# A Nanobody Against a Haloarchaeal Rhodanese-like Domain, Edit by Edit

The target is a rhodanese-like domain-containing protein from Halobacteria: MNELDRTADEFLAEARERIDEVSAAEAMDRHGPDGPVFLDVRDETEVREDDVIPGAVHASRSMIEFEADPTSDYHSPAFCPDKRYICYCVVGLRSTFVTDRLREMGYDIANLAGGIEAWRDAGGPVVPYENCDREAAVTEQ

The binder is a nanobody of 113 residues, and this is the starting design: QVQLVESGGGLVQPGRSLRLSCAASGYSFEYLYMAWYRQAPGKQRELVASISPTDRTDYADSVKGRFTISRDNGKNTVYLQMNSLKPEDTAVYYCNVYGSNYWGQGTQVTVSS

The two are predicted to dock like this:
Amino acid sequence: MNELDRTADEFLAEARERIDEVSAAEAMDRHGPDGPVFLDVRDETEVREDDVIPGAVHASRSMIEFEADPTSDYHSPAFCPDKRYICYCVVGLRSTFVTDRLREMGYDIANLAGGIEAWRDAGGPVVPYENCDREAAVTEQ
Amino acid sequence: QVQLVESGGGLVQPGRSLRLSCAASGYSFEYLYMAWYRQAPGKQRELVASISPTDRTDYADSVKGRFTISRDNGKNTVYLQMNSLKPEDTAVYYCNVYGSNYWGQGTQVTVSS
């Protein structure tokens, strides 16, 4: 019987050793116009059909390195190397990998432990995607 | 459905005071980051004051020392106390939930002799 050389849990454990994480309570204390940019890395269809953290910007995991790179033709103005970020997904698994990659690229970024579910459980505010003001985070530089 | 309703605007003479209120409904107010904006005719909308869920406040330089933002979580209401009003404070004042497109309809404040 063939085993995988590496498992998803092994990759998660390794990434977690390299990244910073914040609790939902910590993230809520920092949430605001002067705080870090919240980065939602769920799939576009998830985000459009679900709630988001107010002010969060969306970037799909599938394109993240290109959107984050100022030298790329795909660069998004939401990504600026001198800003601070808190990355999240549903429960914090996908965002662990994105946090690790963006940290390696030189970003000041932390993972939201437990994702938006932990945020909701702590009483954090959410809004529907269509009612999120994503421009506030981009223009506050 | 989220609703924000501003009240308390009016016509006042320079040097007088007004208190604006913004009543929120449809969500857990105590966790919201709330802000007041204003827009004068022909001008861009500008941030006036903001208040975090833990009562941390910030103010535009033009209103520091004259305006005070506060909240009453028991009434789901945020307030803007406006003292020493000047003609340049004349604007429509809007309440907003930070990071959202949830805005009130606005309340007119006019400061004139």
């Amino acid at each position: 019987m063939n085993e995988l050389d590496r498992t998803a849990d092994e990759f998660l454990a390794e990434a977690r050793e390299r990244i910073d994480e914040v609790s939902a309570a910590e993230a809520m204390d920092r949430h605001g116009p002067d705080g870090p940019v919240f980065l939602d890395v769920r799939d576009e269809t998830e985000v459009r059909e679900d709630d988001v953290i107010p002010g969060a910007v969306h970037a799909s995991r599938s394109m993240i390195e290109f959107e984050a790179d100022p030298t790329s033709d795909y660069h998004s103005p939401a990504f600026c190397p001198d800003k601070r970020y808190i990355c999240y997904c549903v429960v914090g698994l996908r965002s662990t990998f994105v946090t690790d990659r963006l940290r390696e690229m030189g970003y000041d970024i932390a993972n939201l432990a437990g994702g938006i579910e932990a945020w909701r459980d702590a009483g954090g505010p959410v809004v529907p995607y269509e009612n999120c003001d994503r421009e506030a985070a981009v223009t506050e530089q | 459905q989220v609703q924000l309703v501003e009240s308390g605007g009016g016509l006042v003479q320079p040097g007088r005071s007004l208190r604006l209120s913004c009543a929120a409904s449809g969500y857990s107010f105590e966790y919201l980051y709330m802000a007041w904006y204003r827009q004068a005719p022909g001008k861009q909308r500008e941030l006036v004051a903001s208040i975090s869920p833990t009562d941390r406040t910030d103010y535009a330089d033009s209103v520091k020392g004259r305006f005070t933002i506060s909240r009453d979580n028991g009434k789901n209401t945020v307030y803007l106390q406006m003292n020493s009003l000047k003609p340049e404070d004349t604007a429509v004042y809007y309440c907003n939930v930070y990071g959202s497109n949830y805005w009130g309809q606005g309340t007119q404040v006019t400061v004139s002799s």

Residues are numbered sequentially along each chain. Every structure here is a computed model, and every verdict on binding is a prediction drawn from it, not a measurement.

Where does the nanobody sit? One part of the site runs from the target's Met28 to Asp34, where a helix gives way to a loop. Another lies around Val127 to Asp133, with Pro54 and Gly55 close by. In CDR1, the binder's Tyr31 touches Met28 and Gly123, while its Tyr33 covers His31, Gly32 and Pro33. In CDR2, Arg56 hydrogen-bonds to the backbone of Asp29, and Asp58 sits near the target's Asp34, two negative charges together. In CDR3, Tyr98 lies over His31, Gly32 and Pro33, Gly99 and Asn101 make backbone hydrogen bonds, and Tyr102 meets Val127 and Asn131.

Each step edits the current lead, which at first is the starting design.

## G99T and S100K

How do G99T and S100K, side by side in CDR3, affect binding strength? Predicted strength decreases sharply, so the lead stays. Gly99 pairs backbone to backbone with the target's Gly55 and Asp133, and Ser100 only grazes the surface beside it. The model places neither new residue reliably. Both side chains are bulkier, which may crowd a tight spot, but the pair can't say which edit matters more.

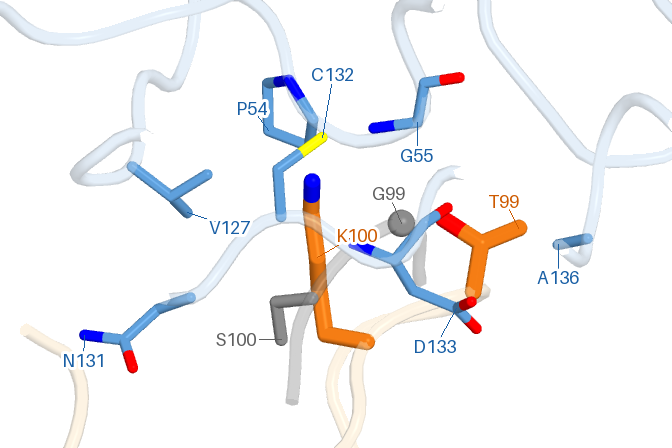
Close-up of G99T and S100K, with the old side chains in gray, the new ones in orange and target residues such as Gly55, Asn131 and Asp133 in blue; the variant is laid onto the earlier design's pose. Dashes in these pictures mark polar contacts in a single prediction; the text follows the consensus of the predictions, so the two can differ.

## Y31M

What is the binding outcome of Y31M, in CDR1? No meaningful shift is predicted, and the lead keeps its tyrosine. Tyr31 touches the target's Met28 and Gly123; Met31 keeps only Gly123. Perhaps one greasy side chain replaces another at little cost here.

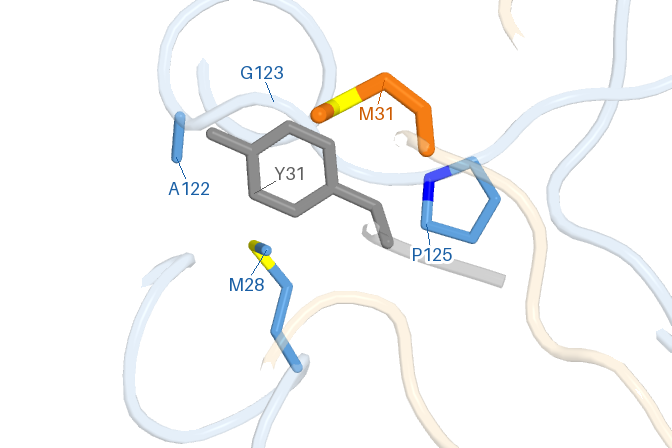
Close-up of Y31M near the target's Met28, Ala122, Gly123 and Pro125.

## G99T and Y102R

Would you expect G99T and Y102R, both in CDR3, to loosen the binder's hold? Yes, the modelled hold loosens greatly, and neither edit is kept. Tyr102 packs on the target's Val127 and Asn131 and hydrogen-bonds to Asn131, while Gly99 supplies its backbone pairing. Neither replacement gets a reliable position. Arginine would bring charge in place of an aromatic ring, a plausible handicap, but the blame can't be divided between the two.

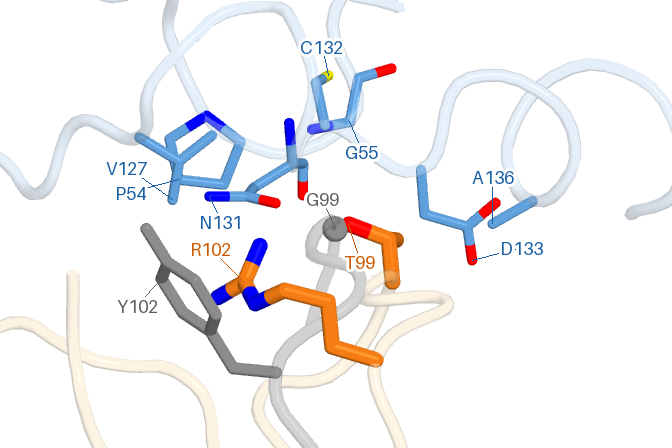
Close-up of G99T and Y102R, laid onto the earlier design's pose, near the target's Gly55, Val127, Asn131 and Asp133.

## Y33F

What happens to affinity when Y33F enters CDR1? Predicted affinity holds steady, and the lead is unchanged. Phe33 covers the same three target residues as Tyr33: His31, Gly32 and Pro33. The edit removes only a hydroxyl, which seems to do little here.

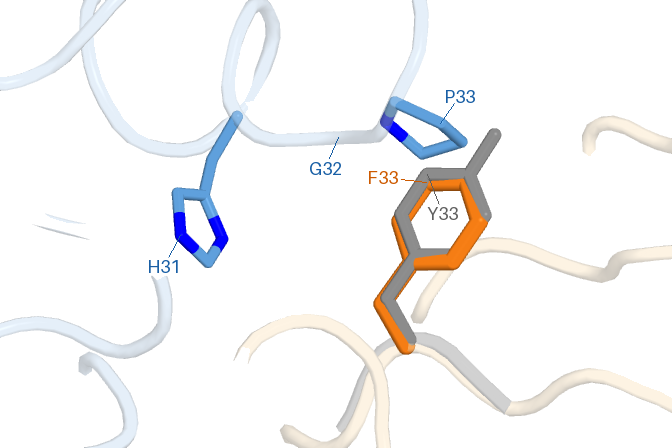
Close-up of Y33F against the target's His31, Gly32 and Pro33.

## G99Y

How does G99Y, alone this time, affect binding strength? Predicted strength decreases, and glycine stays. The model finds no dependable position for Tyr99, so the backbone pairing with the target's Gly55 and Asp133 can't be counted on. A large ring probably doesn't fit where glycine has no side chain at all.

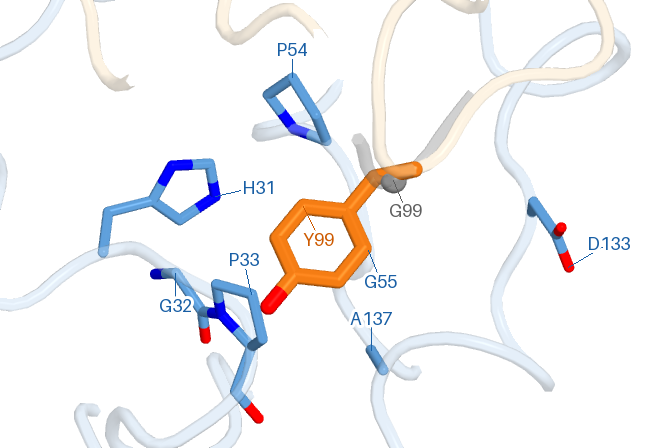
Close-up of G99Y near the target's His31, Pro54, Gly55 and Asp133.

## D58S and S100T

What is the outcome of D58S in CDR2 together with S100T in CDR3? An improvement is predicted, and both edits carry forward. Asp58 faced the target's Asp34, like charge against like; Ser58 hydrogen-bonds to it instead. Thr100 now packs on Pro54 and Val127, which Ser100 did not. Elsewhere, Ser50 gains contact with the target's Pro33, and Arg56 hydrogen-bonds to the backbone of His31. Relief of the charge clash is a likely contributor, though the edits came together and their shares are unknown.

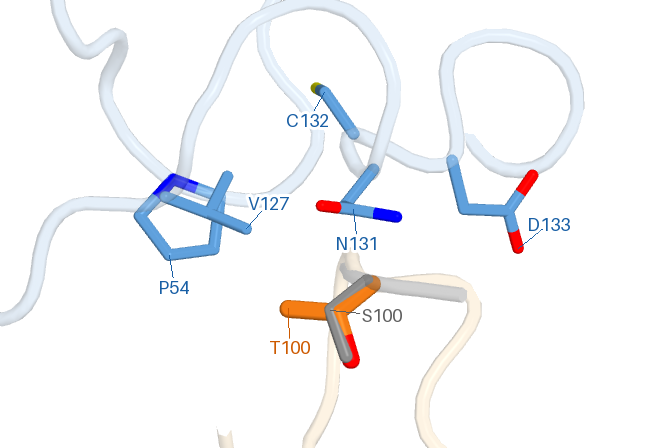
Close-up of S100T near the target's Pro54, Val127, Asn131 and Asp133.

## G99R

Would you expect G99R to loosen the hold on the target? Yes, by a wide margin in the prediction, so Gly99 remains. Arg99, like Tyr99, has no trustworthy placement beside Gly55 and Asp133. Bulk again looks like the simplest explanation.

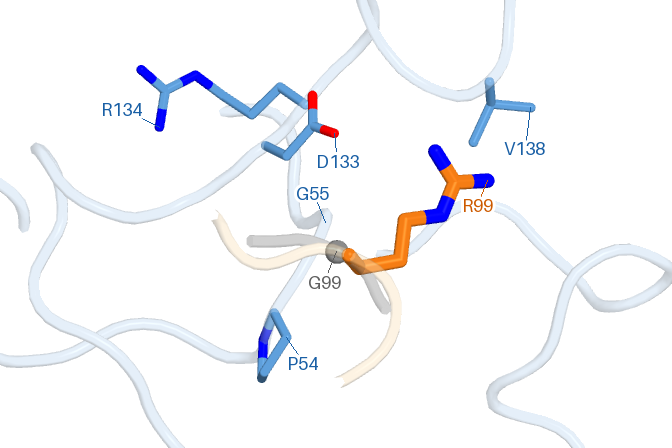
Close-up of G99R near the target's Pro54, Gly55, Asp133 and Arg134.

## P53I

What happens to affinity when P53I is introduced in CDR2? Predicted affinity rises, and Ile53 joins the lead. Pro53 had no steady contact with the target; Ile53 packs on Met28, His31, Trp119 and Pro125. Nearby, Thr54 reaches Met28 and Asp29, and Arg56 forms a salt bridge with Asp29. There is a price: Leu47 and Ser50 lose the target's Pro33, and Arg56 gives up the backbone of His31. The likely gain is a greasy side chain meeting a largely greasy patch.

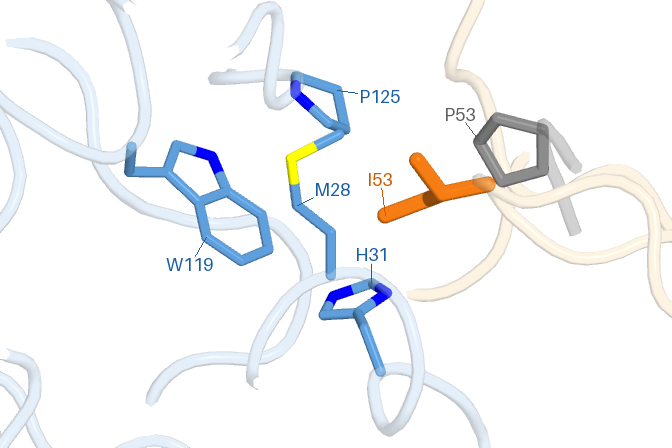
Close-up of P53I among the target's Met28, His31, Trp119 and Pro125.

## R56A and Y98H

How do R56A in CDR2 and Y98H in CDR3 affect binding strength together? Predicted strength decreases sharply, and the lead stays. Ala56 has no steady contact, so the salt bridge to the target's Asp29 is gone. His98 still touches Gly32 and Pro33 but loses His31 and the hydrogen bond to Gly32's backbone. The whole pose shifts too. Lost charge pairing and a smaller ring may both hurt, but this step can't separate them.

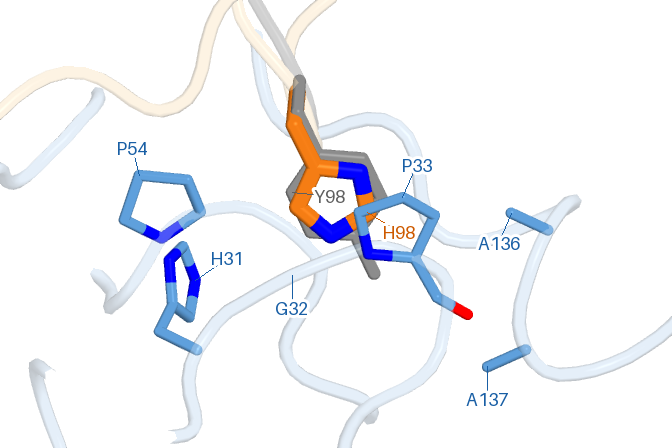
Close-up of Y98H near the target's His31, Gly32, Pro33 and Ala136.

## F29I

What is the binding outcome of F29I, in CDR1? A reduction is predicted, so phenylalanine stays. Neither side chain steadily touches the target. The visible change is at the binder's Ile53, which loses His31, Trp119 and Pro125. Phe29 may help support the loops from behind, but the contacts alone don't show how.

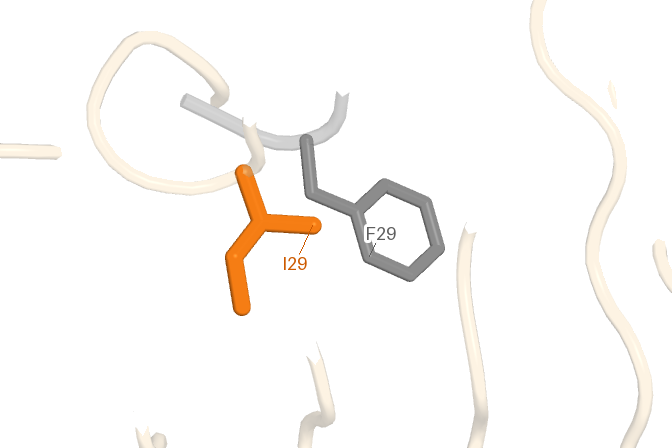
Close-up of F29I, where no target residue is close enough to be drawn.

## Y33P

Would you expect Y33P to loosen the hold, given the contacts Tyr33 makes? No, the prediction is that it tightens, and Pro33 enters the lead. The binder's new proline keeps His31, lets go of the target's Gly32 and Pro33, and picks up Pro125. Leu47 and Ser50 now pack on the target's Pro33, while Tyr31 loses Gly123. A smaller side chain may let these neighbors close in.

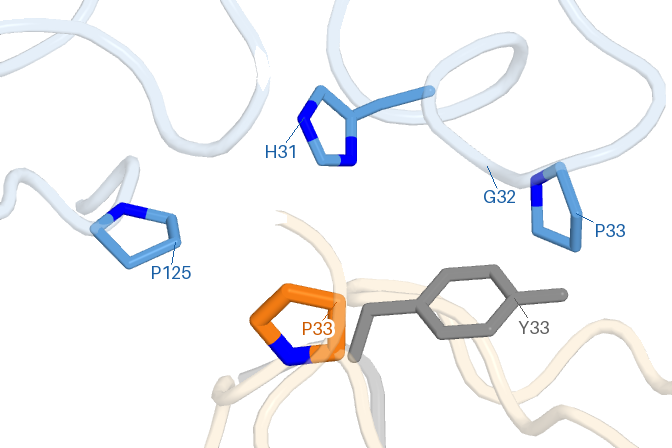
Close-up of Y33P near the target's His31, Gly32, Pro33 and Pro125.

## P33I

What happens to affinity when that new proline becomes isoleucine, P33I? Predicted affinity falls steeply, and Pro33 stays. Ile33 touches His31 and Gly32 but not Pro125. Tyr27 takes up Pro125 and Tyr31 regains Gly123, yet Ile53 loses His31, Trp119 and Pro125. Greasiness alone evidently isn't enough at position 33; the shape of the side chain probably counts too.

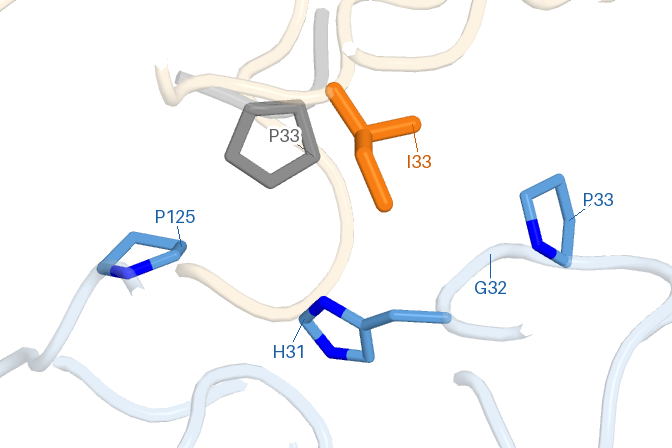
Close-up of P33I near the target's His31, Gly32, Pro33 and Pro125.

## Y98N

How does Y98N, in CDR3, affect binding strength? Predicted strength drops sharply, and tyrosine is kept. In the current lead Tyr98 packs on His31, Gly32, Pro33 and Ala136. Asn98 has no reliable position. A small polar side chain likely can't replace the broad aromatic surface.

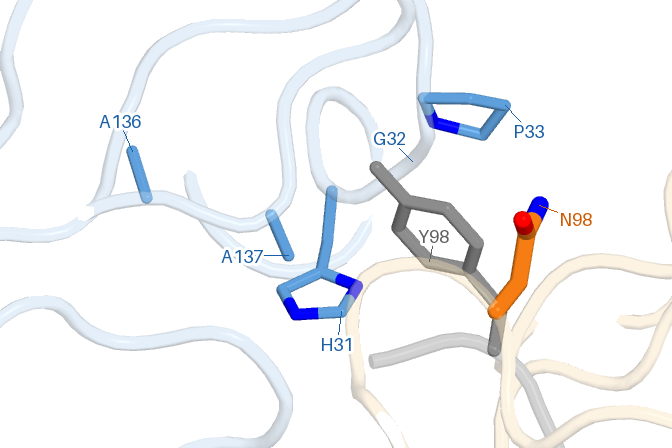
Close-up of Y98N near the target's His31, Gly32, Pro33 and Ala136.

## Y102R

What is the outcome of Y102R without a partner edit? A large reduction is predicted, and Tyr102 stays. Its packing on Val127 and Asn131 and its hydrogen bond to Asn131 shrink to a faint touch on Asn131. Here the loss belongs to this edit alone, and the missing aromatic ring is a reasonable suspect.

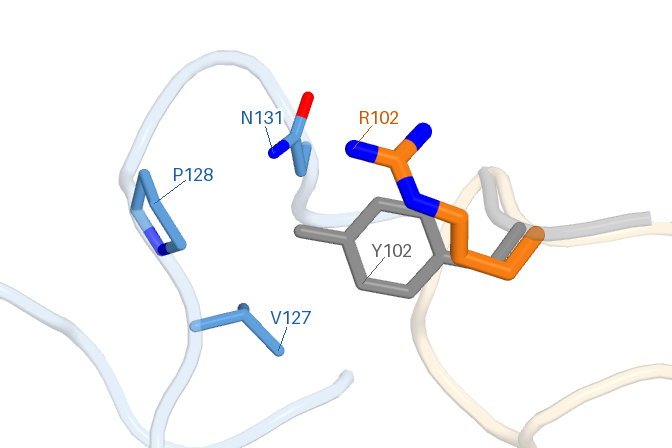
Close-up of Y102R near the target's Val127, Pro128 and Asn131.

## Y98Q

Would you expect Y98Q, longer than asparagine, to loosen the hold? Yes, and again greatly in the prediction, so the lead is unchanged. Gln98 has no dependable placement against the four residues Tyr98 covers. Extra length doesn't appear to make up for the lost ring.

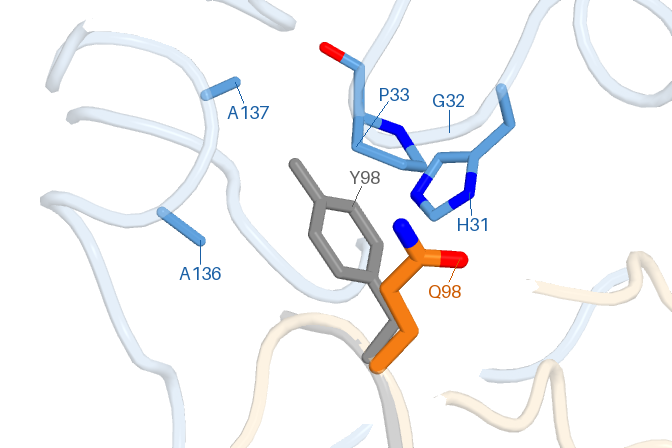
Close-up of Y98Q, laid onto the earlier design's pose, near the target's His31, Gly32, Pro33 and Ala136.

## S52L

What happens to affinity when S52L is introduced in CDR2? Predicted affinity falls, and serine stays. Ser52 only skims His31, whereas Leu52 packs on Gly32, and Asn101 gains a hydrogen bond to the backbone of Glu130. Against that, Thr54 loses Met28. The contacts don't clearly explain the result; the bulkier side chain may disturb its neighbors.

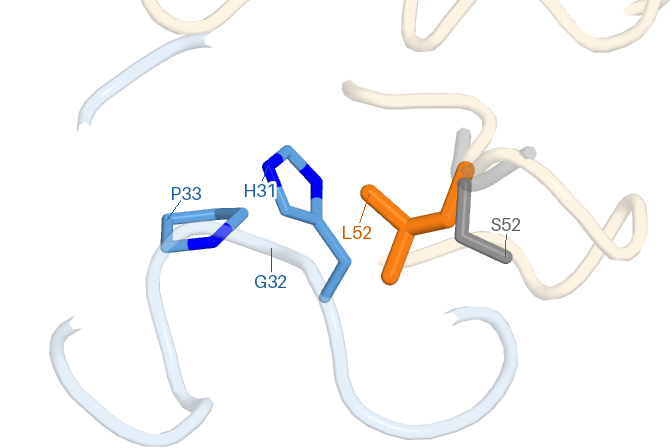
Close-up of S52L near the target's His31, Gly32 and Pro33.

## The Final Design

The last lead stands as the overall best, carrying Y33P, P53I, D58S and S100T, and its predicted binding is far better than the start's: QVQLVESGGGLVQPGRSLRLSCAASGYSFEYLPMAWYRQAPGKQRELVASISITDRTSYADSVKGRFTISRDNGKNTVYLQMNSLKPEDTAVYYCNVYGTNYWGQGTQVTVSS

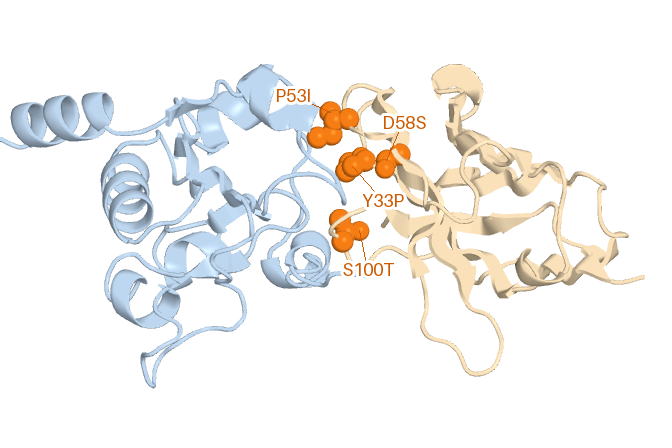
The whole final complex, with the target in pale blue, the binder in pale orange and the side chains that differ from the start as orange spheres.

## What This Target Wants from a Binder

The predictions favor a tyrosine at 98, lying over the target's His31, Gly32, Pro33 and Ala136; asparagine and glutamine both fare far worse. They also favor a tyrosine at 102, against Val127 and Asn131, and warn against arginine there. Between them, position 99 is best left as glycine, since every larger residue tried there, alone or paired, does worse.

Around Met28, His31, Trp119 and Pro125, a greasy isoleucine at 53 is favored. Its neighbor at 33 does best as proline: tyrosine and phenylalanine are about equal behind it, and isoleucine is much worse. Phenylalanine at 29 and serine at 52 are worth leaving alone, though the reasons are less clear.

Charge matters as well. Near Asp34, an uncharged serine at 58 looks preferable to aspartate, and threonine at 100 suits Pro54 and Val127, though those two edits were only tried together. Arginine at 56 suits Asp29, but its removal was tested only alongside a change at 98, so its own worth remains open.